Side-chain replacements in a minibinder against a response regulatory domain-containing protein

The target was a response regulatory domain-containing protein, possibly just one domain of it: MSSKPADILLVEDDDNDVFLIQRAFKRLDLPHSLQVVTNGEEAINYLDRKAPYDNLKFHPIPTLILLDLKLPRKSGLEVLAWIRQQSRLKRLLVVVLTASRETPDINKAYDRGANSYLVKPVNFHDFLEMIRTLDLYWLMFNEKPLV

The starting binder had 81 residues: MSKKFKKFVKKVAKAFGVDEEELAKKAEPVKNAPKGGKFYSAQILKDLAKHLKKRAGDDKEAQEAIKLIEKFAEEQEKKEQ

The site centered on the target helix running through M130, T133, Y137 and F141, and the neighboring strand carrying S116 and L118. The binder's third helix lay against both, while its second reached the target's N-terminus. All structures and binding effects described here were predicted, not measured.

The first mutant, A15G, was computed to be unfavorable against the start, which remained the running best. Binder A15, in the first helix, had made a backbone-to-backbone hydrogen bond with target V147. Glycine can make that bond too, so a floppier helix was a plausible cause, but the mutant had no reliable pose to inspect.

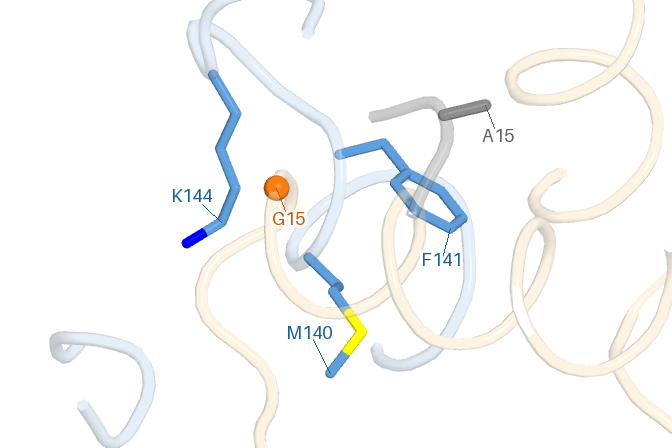
A15G laid onto the earlier pose, with the old side chain in gray, the new residue in orange, and target M140, F141 and K144 in blue. These views use one predicted model apiece and draw its polar contacts as dashes; the description keeps to bonds found in a majority of the models.

Y40L, in the third helix, was also computed to be unfavorable. The tyrosine had rested against target L118, P121 and M130 and hydrogen-bonded to the V119 backbone. Leucine lacks both the ring and the hydroxyl, which may be why this mutant could not be placed with confidence.

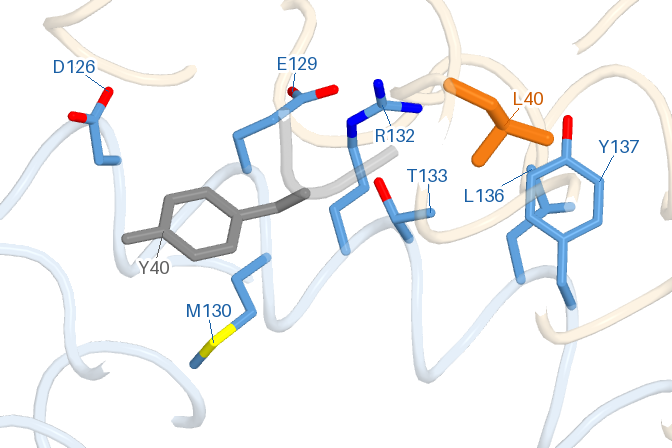
Y40L laid onto the earlier pose, near target D126, E129, M130 and T133.

The loop replacement F39S was computed to be strongly favorable and became the running best. The phenylalanine had made no consistent target contact, and serine only grazed target E129, so local contacts did not explain the gain. Elsewhere, binder V12 and F16 picked up target M140 and binder V18 reached target L139, while contacts such as binder P34 with target H125 disappeared. Removing the ring may have let the binder settle differently.

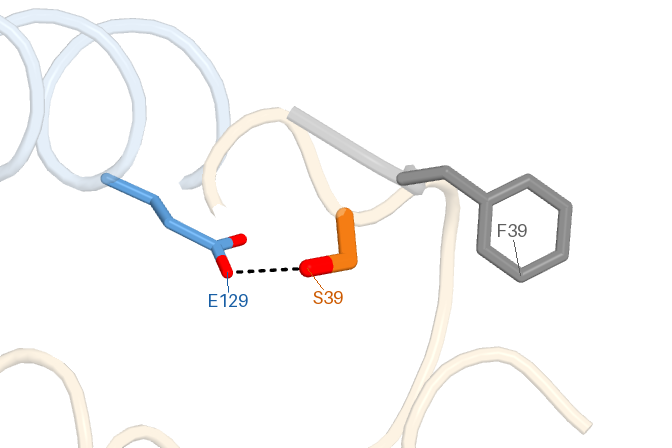
F39S beside target E129.

On that background, Q43W was computed to be strongly unfavorable. The glutamine, in the third helix, had hydrogen-bonded to target Y110 and leaned on L118. No trustworthy pose emerged for tryptophan, which was probably too bulky to lie along the strand.

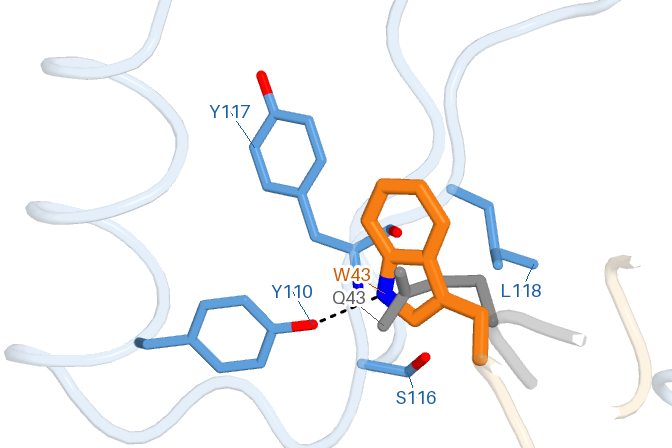
Q43W with target Y110, S116, Y117 and L118.

Together, G17E and I44T were computed to be strongly unfavorable, leaving the binding mode uncertain. Binder G17, in a loop, had only brushed target K144, whereas binder I44 had sat among target L118, M130, T133, L134 and Y137. A smaller, polar threonine in that largely hydrophobic patch was the likelier culprit, though neither replacement was tried alone.

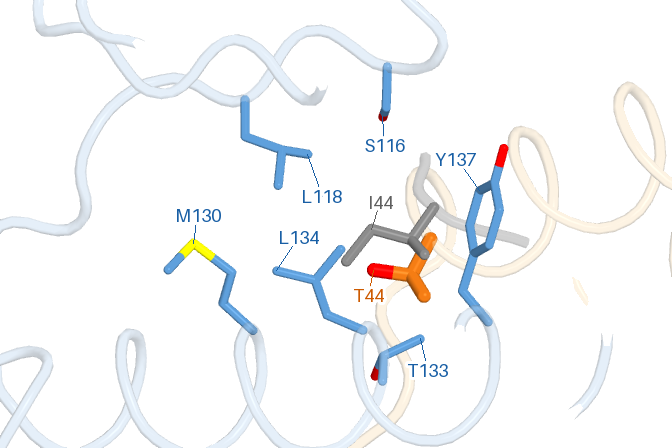
I44T laid onto the earlier pose, among target L118, M130, T133, L134 and Y137.

S41H, early in the third helix, was computed to be unfavorable. Serine had hydrogen-bonded to target E129 and T133. Histidine still touched T133 but bonded to target Y137 instead, and the pose shifted, moving binder V12 and F16 from target M140 to F141. The ring apparently did not fit the old arrangement.

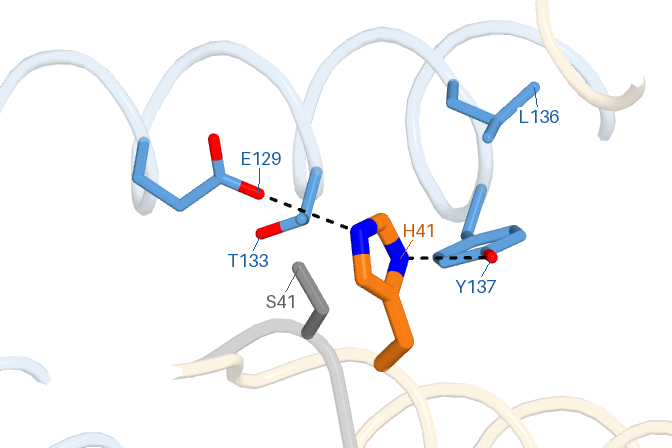
S41H with target E129, T133, L136 and Y137.

In the second helix, E22V was computed to be strongly unfavorable. Glutamate had contacted target S2 and hydrogen-bonded to S3. Valine, whose side chain cannot make such bonds, lay against target M140, and binder K26 lost its packing against target L136 and L139. The new hydrophobic contacts seemingly did not make up for those losses.

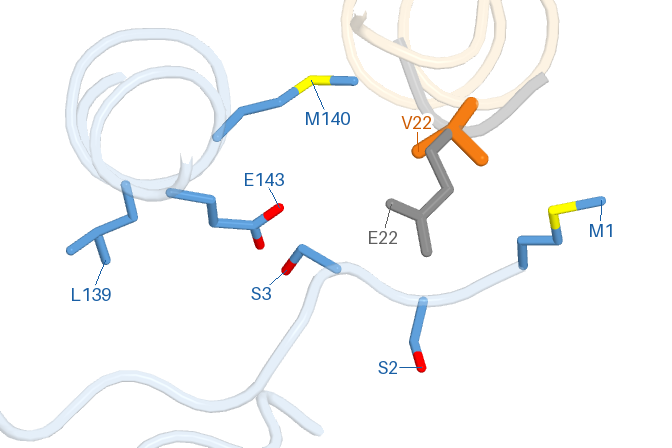
E22V with target S2, S3, L139 and M140.

The pair E22S and P29D was computed to be favorable, and both joined F39S in the running best. Binder S22 lay against target L139, and D29 kept the proline's contact with target R132. Binder A33 also reached R132, while binder K35 and Y40 met target E129. Aspartate could complement the arginine's charge, and losing a proline could relax the second helix, but the credit could not be divided between the replacements.

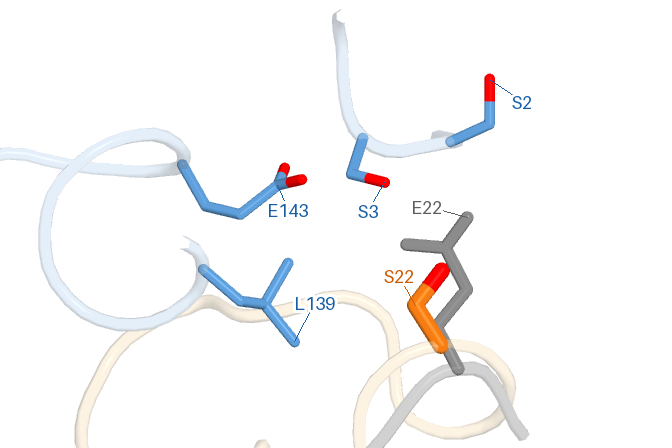
E22S with target S2, S3, L139 and E143.

L48M, in the third helix, was computed to be favorable and was carried forward too. Leucine had touched target Y137, M140 and F141, and methionine kept only Y137 and M140. The contacts alone did not explain the improvement, although a flexible, unbranched chain may have fitted this surface more comfortably.

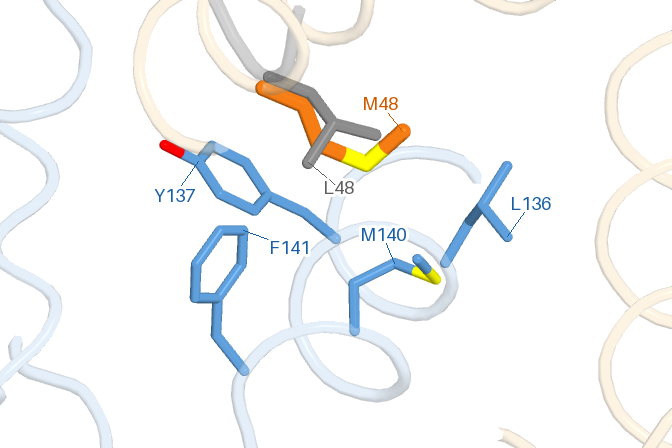
L48M with target L136, Y137, M140 and F141.

S41T was computed to be about neutral, so the running best kept serine. Threonine preserved the hydrogen bonds to target E129 and T133, giving up only the packing against E129. An extra methyl seemed tolerable while the hydroxyl stayed close to the backbone.

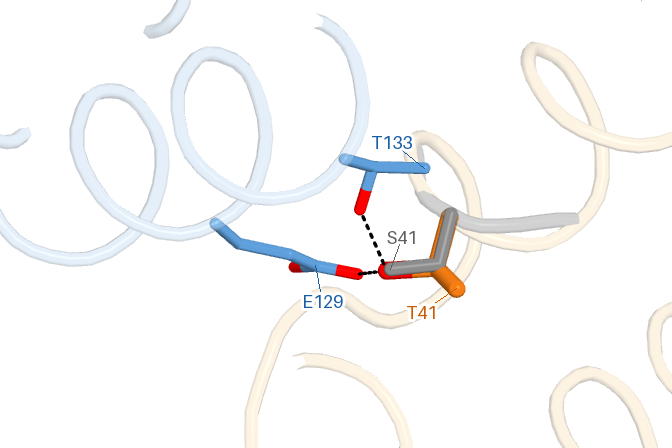
S41T with target E129 and T133.

At the same position, S41Y was computed to be strongly unfavorable. Tyrosine still bonded to target E129, but the backbone hydrogen bond with that residue and the bond to target T133 were gone. Binder V30 and A33 also left target R132, suggesting that the large ring wedged the surfaces apart.

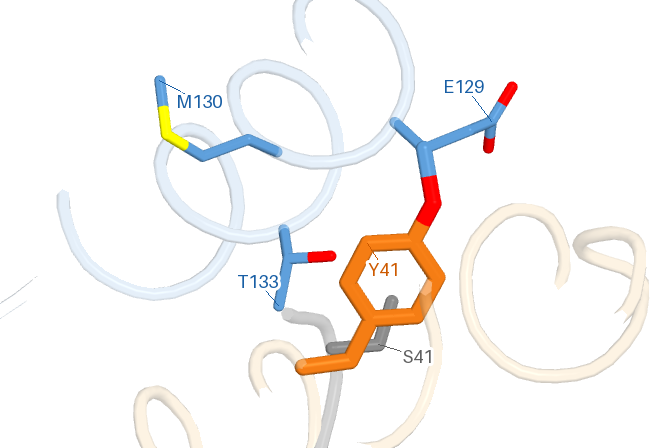
S41Y with target E129, M130 and T133.

The computed effect of A33Q was roughly neutral, and it was not kept. This loop alanine had touched target R132. Glutamine added a hydrogen bond to it and a contact with target E129. Polar contacts at an interface's edge compete with water, which may be why these brought no predicted gain.

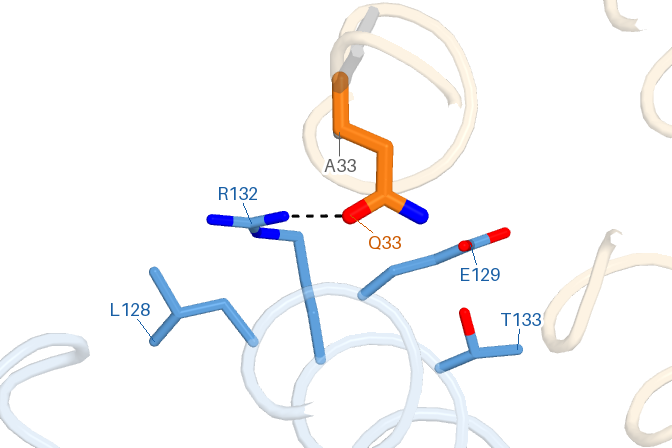
A33Q with target L128, E129, R132 and T133.

A mutant combining S22T and L52E was computed to be unfavorable. In the running best, binder S22 hydrogen-bonded to the backbone of target S3, and threonine lost that bond while staying on target L139. Binder L52, in the third helix, had covered target M140 and F141, whereas glutamate reached only F141. A charge on that hydrophobic patch was a plausible cost, but either replacement could have contributed.

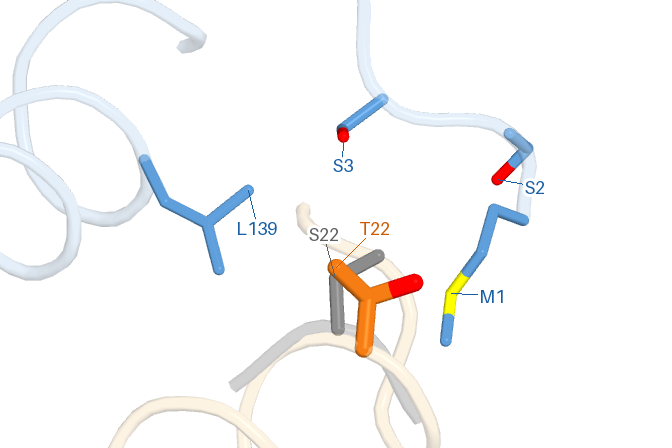
S22T with target M1, S2, S3 and L139.

R55V, late in the third helix, was computed to make little difference and was left out. Arginine had lain against target F141 and formed a salt bridge with E143, but also sat near the positive target R91. Valine scarcely reached F141. Losing an attraction and a repulsion together may have balanced out.

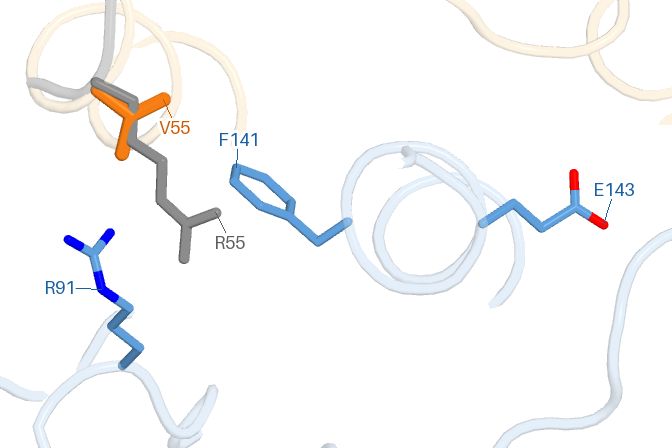
R55V with target R91, F141 and E143.

S22Q was computed to be about neutral, leaving the running best unchanged. Glutamine kept the contact with target L139 and packed against target S3 in place of serine's hydrogen bond. The position evidently had room for a longer polar side chain.

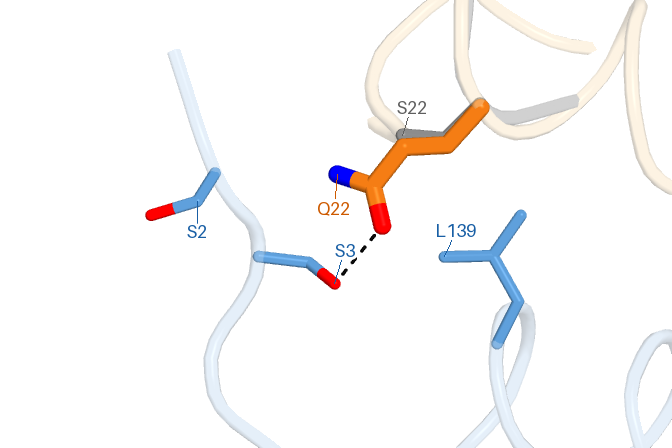
S22Q with target S2, S3 and L139.

For the loop replacement G36R, the computed result was again essentially neutral, and glycine stayed. It had only skimmed target D126 and E129, while arginine lay against target H125. That contact was probably too peripheral to matter.

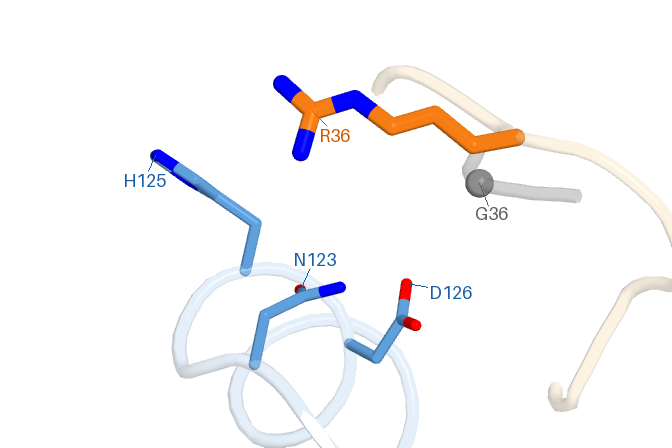
G36R with target N123, H125 and D126.

S41N was computed to be unfavorable. Asparagine held on to target T133 but lost serine's bonds with target E129, and neighboring binder Y40 lost its own backbone hydrogen bond with E129. Taken with the other mutants here, this suggested that polarity was not enough and that the site suited a short hydroxyl side chain.

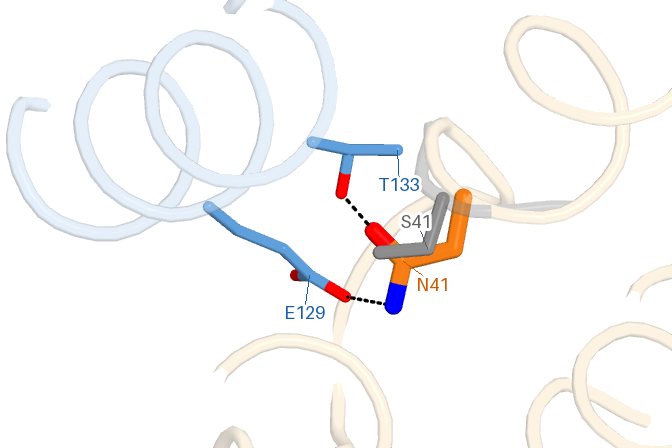
S41N with target E129 and T133.

The best design overall carried E22S, P29D, F39S and L48M. It had a confidently modelled interface and was computed to be strongly favorable relative to the start: MSKKFKKFVKKVAKAFGVDEESLAKKAEDVKNAPKGGKSYSAQILKDMAKHLKKRAGDDKEAQEAIKLIEKFAEEQEKKEQ

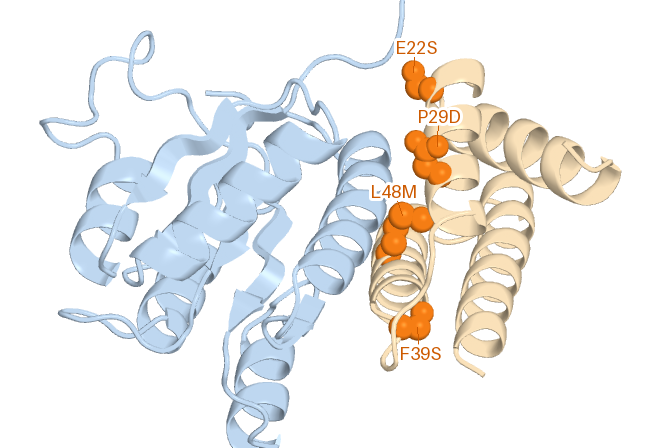
The final complex, with the target in pale blue, the binder in pale orange, and side chains that differ from the start as orange spheres.

Against this target, the predictions favored a hydrophobic face on the binder's third helix. That meant I44 in the patch around target L118, M130 and L134, methionine at 48 against target Y137 and M140, and L52 over target M140 and F141. Binder V12, F16 and V18 also gathered around M140. Polar contacts bordered this core: binder Y40 bonded to the target V119 backbone, Q43 to the target Y117 backbone, and serine or threonine at 41 to target E129 and T133. Binder D47 bonded to target Y110 and S116, and binder K26 paired with target D135, though neither was varied.

The predictions also favored serine over phenylalanine at binder position 39, and serine or glutamine at 22 alongside aspartate at 29, while positions 33, 36 and 55 tolerated the replacements tried. They argued against histidine, asparagine or tyrosine at 41, tryptophan at 43, leucine at 40, valine at 22 and glycine at 15. Less certainly, since those replacements came in pairs, they also disfavored polar or charged side chains at 44 and 52.